The starting design was an 86-residue minibinder whose three helices and adjoining loops lay against a GNAT-domain acetyltransferase protein from Pseudomonadota. Every structure and binding outcome described here was predicted by computer, and none was measured.

Target sequence: MAYCFQDDDSNVQHASTDEHQQRDEMSSAKESYRDLWLTEPSIPIFCRDWWLDATAGSGNWDVVLVKKGNRILAAMPYMIRRRFGMTVLTQPPLTPTLGPWLQPPDASLSPAERVAQENHLMQSLIDQLPAFDAFSQNWHYRHTNWLPFYWNGFRQTTRYTLVTDLRQPDKLWVNLQKNVHKHCKTASERYRVTIRDDLPLDDFLALNRMTFQRQGLTVPYSDAYVRSLDAACAKRGCRRYYIAVDPEGRHHAGCYFVWDENSAYGLMNGSDPALRHSGALSLCFWHALRDAAQVANQFDFEGSMIEPIERFLRYFGTVQKPYFYISKTPSRLLRLREGLLSVVGRAR

Starting binder sequence: GDDDVSPDDKARARSMQKDIVAAARRVAAAESSGSSEVPAFMEELRSLVRDYAKFKLGLREIDDDDAIENIARSLVDAVKEQEAAS

The binder's helices covered a hydrophobic stretch of the target that included Leu336, Leu340, Val343 and Val344. Its N-terminal loop and parts of helices 1 and 2 gathered around target Phe84. The loop between helices 2 and 3 ran across the target's strands, where binder Glu61 and Asp64 formed salt bridges with Arg159 and Arg155, respectively.

The first candidate carried Lys56Met, in helix 2, which seemed to help predicted binding. The lysine had rested against target Phe84, Met86 and Leu336. Methionine kept those neighbours and added a hydrogen bond from its backbone to target Arg83, while binder Val21 gained contact with target Val344. An uncharged chain of similar length probably suited this greasy site better, and the edit was kept.

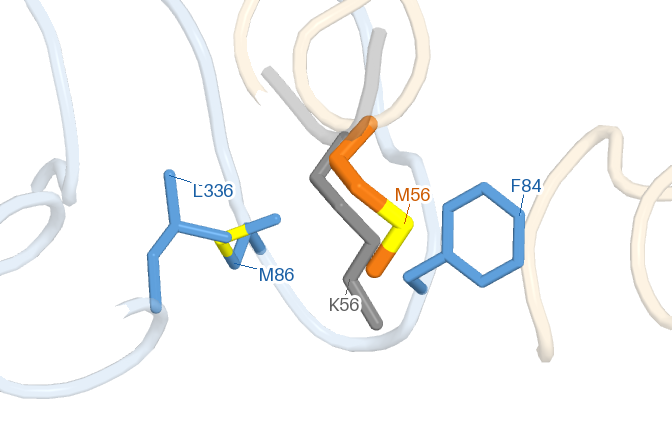
Lys56Met beside target Phe84, Met86 and Leu336, with the old side chain gray, the new one orange and target residues blue. These views use one predicted model apiece and draw its polar contacts as dashes; a bond that most other predictions lack is treated as absent in the text.

Upon the edit Ala78Asp, in helix 3, the complex was predicted to form far less readily. The alanine had only grazed target Leu341 and Val344. The candidate could not be placed reliably, so its contacts were unknown, but a carboxylate so near hydrophobic side chains would plausibly lose water without finding a partner. Alanine stayed.

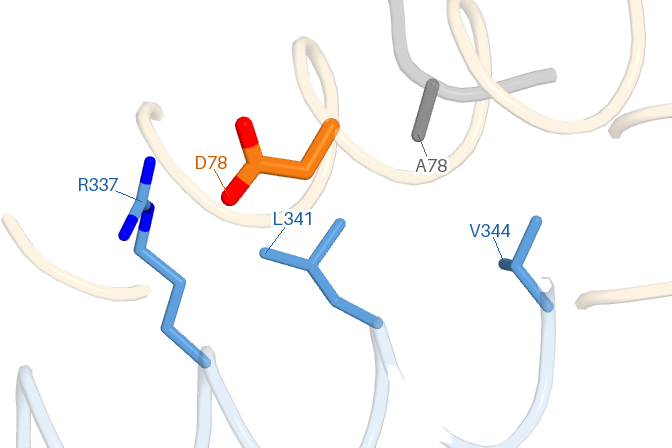
Ala78Asp laid onto the earlier design's pose, near target Arg337, Leu341 and Val344.

With Asp4Glu, Val5Thr and Asp66Glu installed together, the design was expected to be a superior binder. In the N-terminal loop, Glu4 preserved the backbone hydrogen bond to target Arg82, and its longer side chain formed a salt bridge with Arg81 and lay against Arg83. Thr5 touched target Phe84 as valine had, and also hydrogen-bonded to its backbone. In helix 3, position 66 went from brushing target Arg155 to having no lasting contact. All three edits were carried forward, though this comparison could not divide the credit.

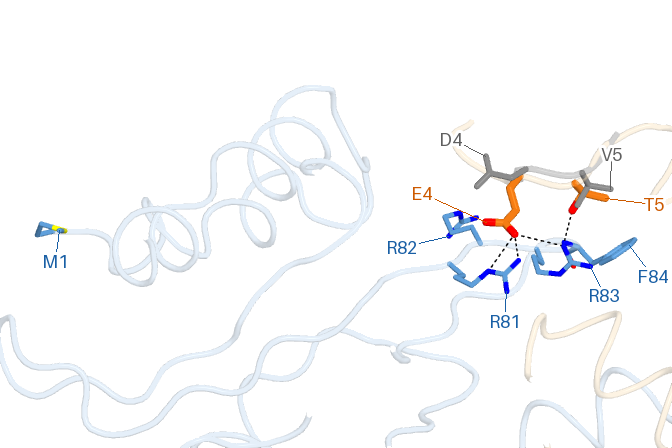
Asp4Glu and Val5Thr with target Arg81, Arg82, Arg83 and Phe84.

After Gln17Glu, in helix 1, computed binding held about steady against the best design so far. Both side chains lay on target Leu340 and Val343, suggesting that the contact depended on their shared carbon stem more than on the group at its tip. Glutamine was retained.

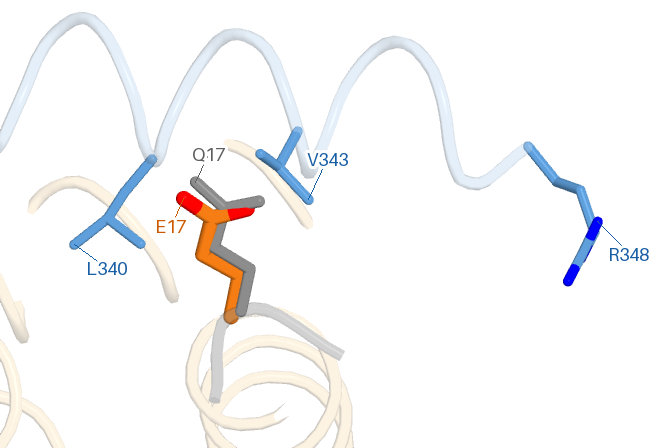
Gln17Glu near target Leu340, Val343 and Arg348.

The Ala53Val candidate was predicted to bind far more strongly than the best design so far. From helix 2, alanine had scarcely reached target Leu333 and Leu336, whereas valine nestled against both. Its branched side chain probably filled a hydrophobic gap. Nearby, binder Asp64 exchanged its contact with target Leu333 for a hydrogen bond to Thr329. Valine was adopted.

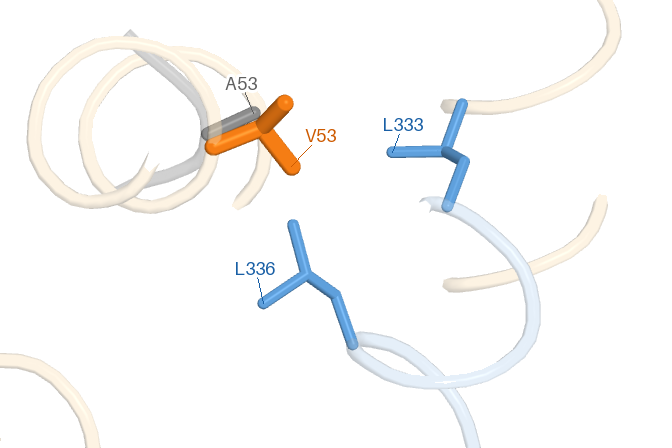
Ala53Val with target Leu333 and Leu336.

For Asn70Glu, in helix 3, the prediction was impaired binding. A hydrogen bond to target Arg337 became a salt bridge, but binder Ser74 lost its contact with that arginine, and binder Asp9 came away from target Phe84. The new charge pair apparently did not repay those losses, and the edit was dropped.

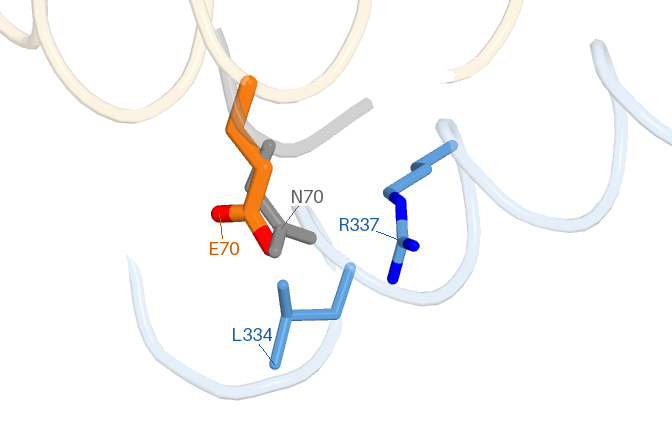
Asn70Glu beside target Leu334 and Arg337.

Ile62Val, in the loop between helices 2 and 3, seemed to hurt predicted binding severely. Isoleucine had only skimmed target Thr329, and valine made no stable contact. The hydrogen bond from binder Asp64 to Thr329 also disappeared. These changes were small for so large an effect, so isoleucine may have helped to shape the loop. It was left in place.

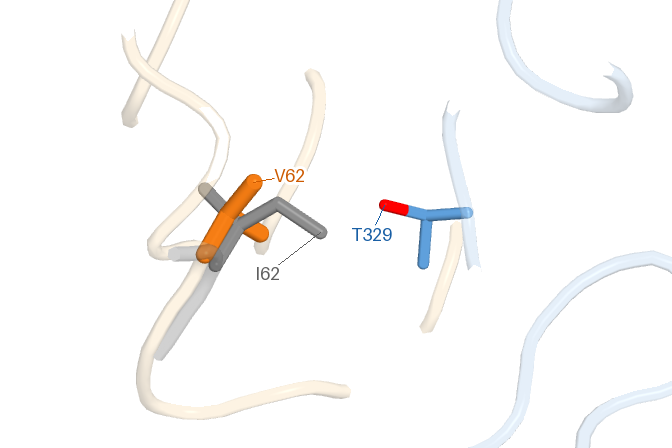
Ile62Val near target Thr329.

Upon Leu59Glu, in the same loop, the modelled complex formed far less readily. Leucine had lain across Val88 and Ser136 on the target's strands. Glutamate hydrogen-bonded to Ser136 but gave up Val88, and the binder lost contacts elsewhere with target Phe84, Tyr325 and Val344. A polar bond was probably poor compensation for lost hydrophobic packing and a partly buried charge, and leucine stayed.

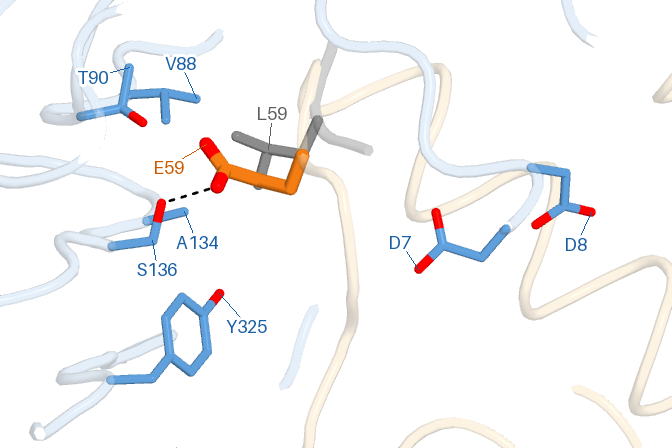
Leu59Glu among target residues including Val88, Thr90, Ala134 and Ser136.

With Arg60Ala installed at the next loop position, the candidate was predicted to be a greatly inferior binder. Arginine had made only glancing contact with target Pro220. Alanine instead brushed Met86 and Val88 as the whole binder shifted, and binder Asp9 lost its salt bridge to target Arg83 and its contact with Phe84. New contacts, including a salt bridge from binder Glu61 to target Arg81, apparently did not compensate. Arginine was kept, its likely role being to help hold the pose.

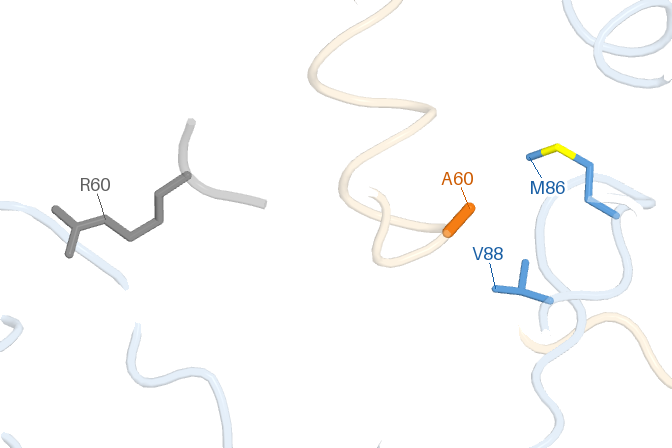
Arg60Ala near target Met86 and Val88, with the old binder laid onto the new pose.

When Gly1Asp, Glu4Asp and Arg60Pro were combined, computed binding deteriorated sharply against the best design so far. Position 1 lost its faint contact with target Arg82, as did position 60 with Pro220. Asp4 held the backbone bond to Arg82 but lacked the salt bridges that glutamate had by then made with target Arg81 and Arg83. Contacts with target Thr329 and Leu333 were lost too. No single edit could be blamed from this candidate alone, and none was kept.

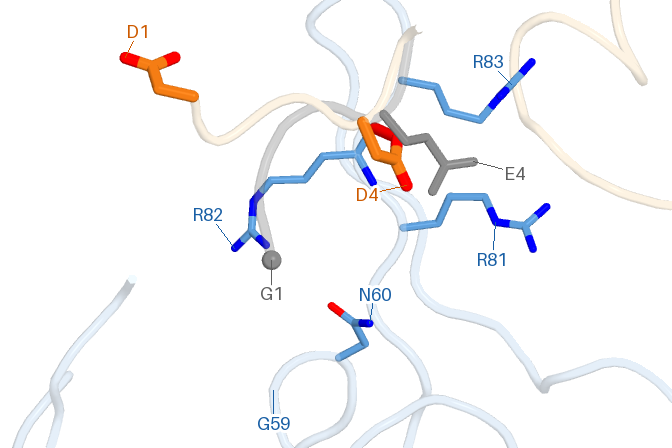
Glu4Asp and Gly1Asp with target Arg81, Arg82 and Arg83.

The candidate bearing Arg60Pro alone was predicted to bind far less strongly than the best design so far, so this edit sufficed for a large loss. Proline found no steady partner in place of target Pro220, and the bond from binder Asp64 to target Thr329 was again absent. Proline restricts the backbone and has no amide hydrogen, which may have disturbed the loop, although the alanine result suggested that removing arginine was itself costly. The edit was discarded.

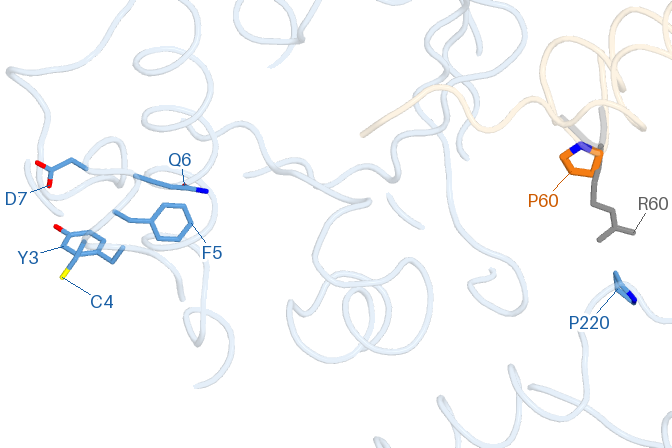
Arg60Pro near target Phe5, Gln6, Asp7 and Pro220.

For Arg60His, the calculation indicated greatly impaired binding. No dependable pose emerged, leaving nothing to compare with arginine's light touch on target Pro220. A shorter, mostly neutral polar ring was apparently no substitute for the long, charged side chain, which remained.

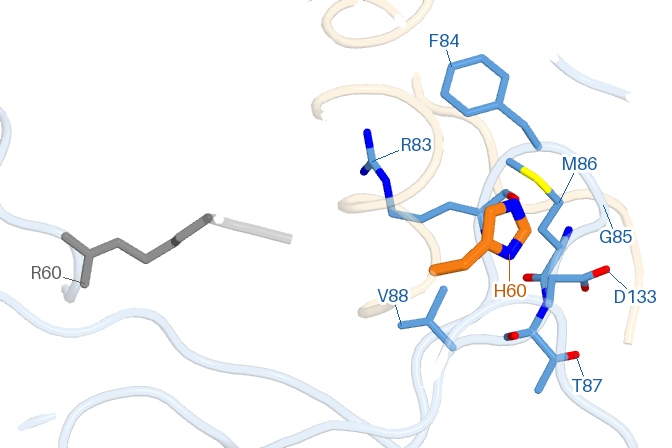
Arg60His laid onto the earlier design's pose, with target residues including Arg83, Met86, Val88 and Asp133.

Gln82Met, near the end of helix 3, seemed to hurt modelled binding. Glutamine had hydrogen-bonded to the backbone of target Val344 and leaned on Arg348. Methionine touched Val344, Gly345 and Arg348 but could not donate that bond, and the contacts of binder Asp64 with target Thr329 and binder Ile71 with target Leu333 lapsed. An amide probably suited the exposed backbone at this helix end better than added packing did, and glutamine stayed.

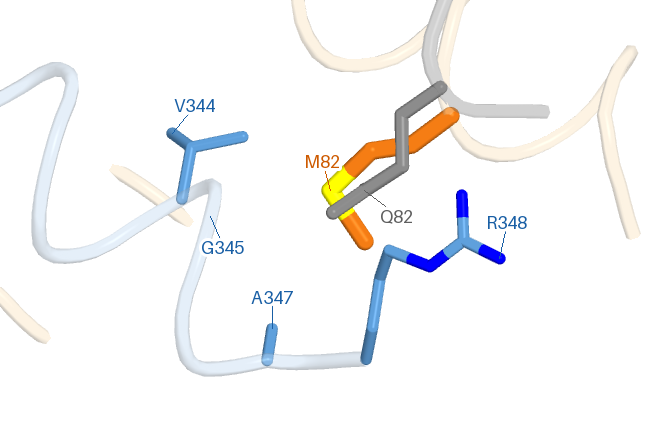
Gln82Met with target Val344, Gly345, Ala347 and Arg348.

Upon Arg60Leu, the complex was expected to form far less readily. Where arginine had hardly met target Pro220, leucine settled onto Met86, Val88 and Ala134 in a shifted pose. Binder Lys10 and Leu59 gained contact with target Phe84, but binder Asp9 lost Arg83 and Phe84, and binder Val53 left Leu333. Better local packing thus appeared to come at the expense of the wider fit, and the edit was rejected.

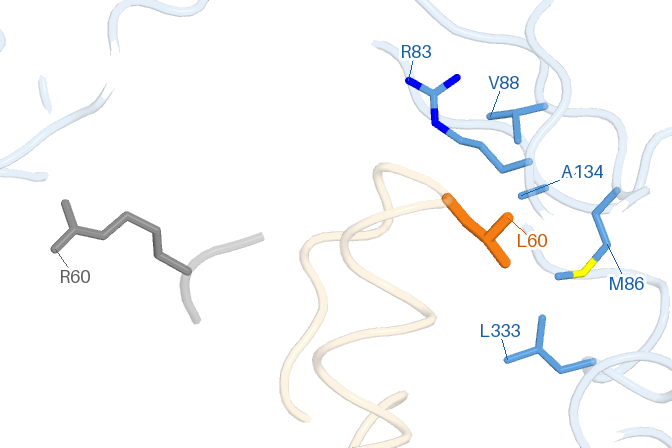
Arg60Leu near target Met86, Val88 and Ala134, with the old binder laid onto the new pose.

With only Glu4Asp installed, the design was predicted to be an inferior binder. The backbone bond to target Arg82 survived, but the salt bridges to Arg81 and Arg83 did not, and a new one between binder Asp63 and target Arg159 did not make up the difference. Since both residues carry the same charge, the extra methylene of glutamate probably supplied the necessary reach. Glutamate was retained.

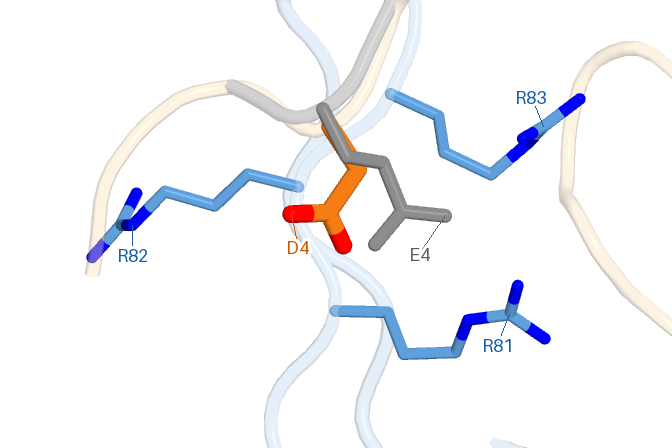
Glu4Asp beside target Arg81, Arg82 and Arg83.

After Leu57Trp, Glu61Tyr and Ser74Trp were made together, predicted binding fell far below that of the best design so far. In helix 2, Trp57 kept leucine's contacts with target Met86, Val88 and Ala134 and spread to Thr329, Arg332, Leu333 and Leu336. In the loop, Tyr61 replaced the salt bridge to target Arg159 with packing against Arg159 and Tyr325. In helix 3, Trp74 touched target Leu334 as well as Arg337. Meanwhile, binder Leu59 lost Val88 and binder Asp64 lost its bond to Thr329. Crowding or the missing charge pair could have been responsible, but the edits were not separated, and all were dropped.

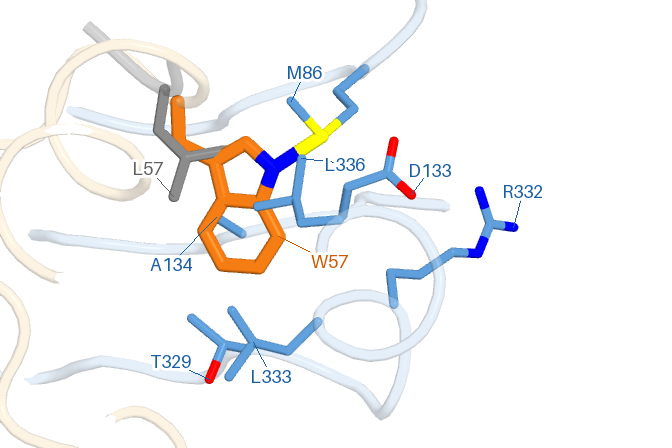
Leu57Trp among target residues including Met86, Ala134, Thr329, Leu333 and Leu336.

The Ile20Val candidate, edited in helix 1, was predicted to bind more strongly than the best design so far. Both residues rested on target Leu340, while distant binder Asp63 moved its hydrogen bond from target Thr157 to Ser327. The contacts offered no clear explanation for the gain. The edit was kept.

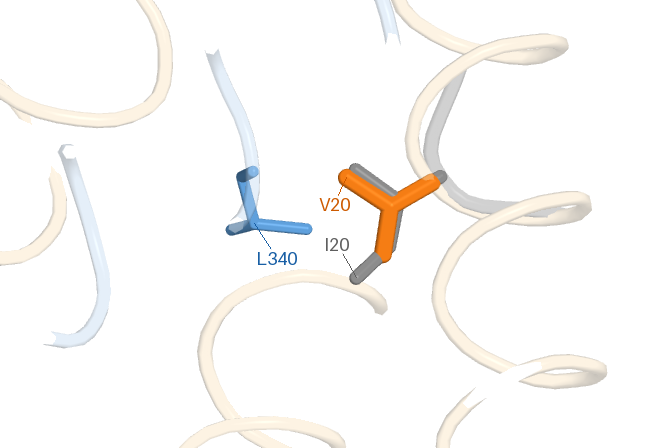
Ile20Val against target Leu340.

The best design overall therefore combined Asp4Glu, Val5Thr, Ile20Val, Ala53Val, Lys56Met and Asp66Glu. It was predicted to bind far better than the starting design, and its interface was modelled with confidence.

Final binder sequence: GDDETSPDDKARARSMQKDVVAAARRVAAAESSGSSEVPAFMEELRSLVRDYVKFMLGLREIDDDEAIENIARSLVDAVKEQEAAS

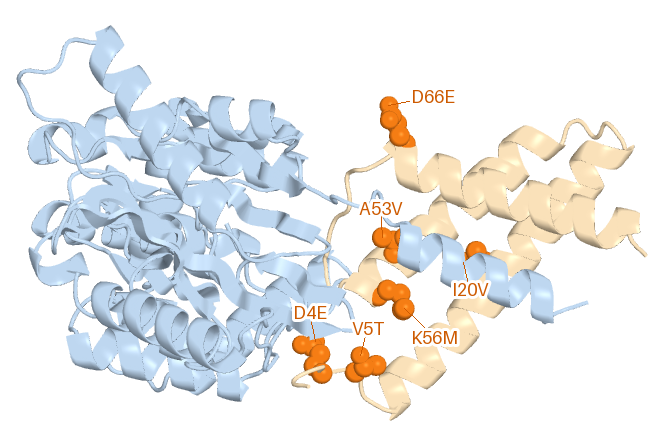
The whole final complex, with the target pale blue, the binder pale orange and side chains that differ from the start as orange spheres.

Taken together, the predictions favored a hydrophobic centre built from side chains of moderate size. Binder Val53 covered target Leu333 and Leu336, Met56 met target Phe84 and Met86, and Leu57 and Leu59 lay over target Val88. Binder Val20 and Leu75 rested on target Leu340. Around this centre, the favored design offered acids to the target's arginines: Glu4 to Arg81 and Arg83, Glu61 to Arg159, and Asp63, Asp64 and Glu66 to the patch formed by Arg155 and Arg332. Of these, only position 4 was tested alone, and it preferred the longer acid. Binder Thr5 and Gln82 supplied hydrogen bonds to the target's backbone.

The predictions also favored leaving binder Arg60 and Ile62 intact, however slight their contacts had looked. Arg60 hydrogen-bonded to the backbone of target Phe5 in the final model, and every replacement tried had fared far worse. They disfavored acids beside hydrophobic surface at binder positions 59 and 78, glutamate at 70, methionine at 82, and the combined aromatic edits at 57, 61 and 74. Against this target, an added contact tended to improve predicted binding only when the surrounding interface stayed largely in place.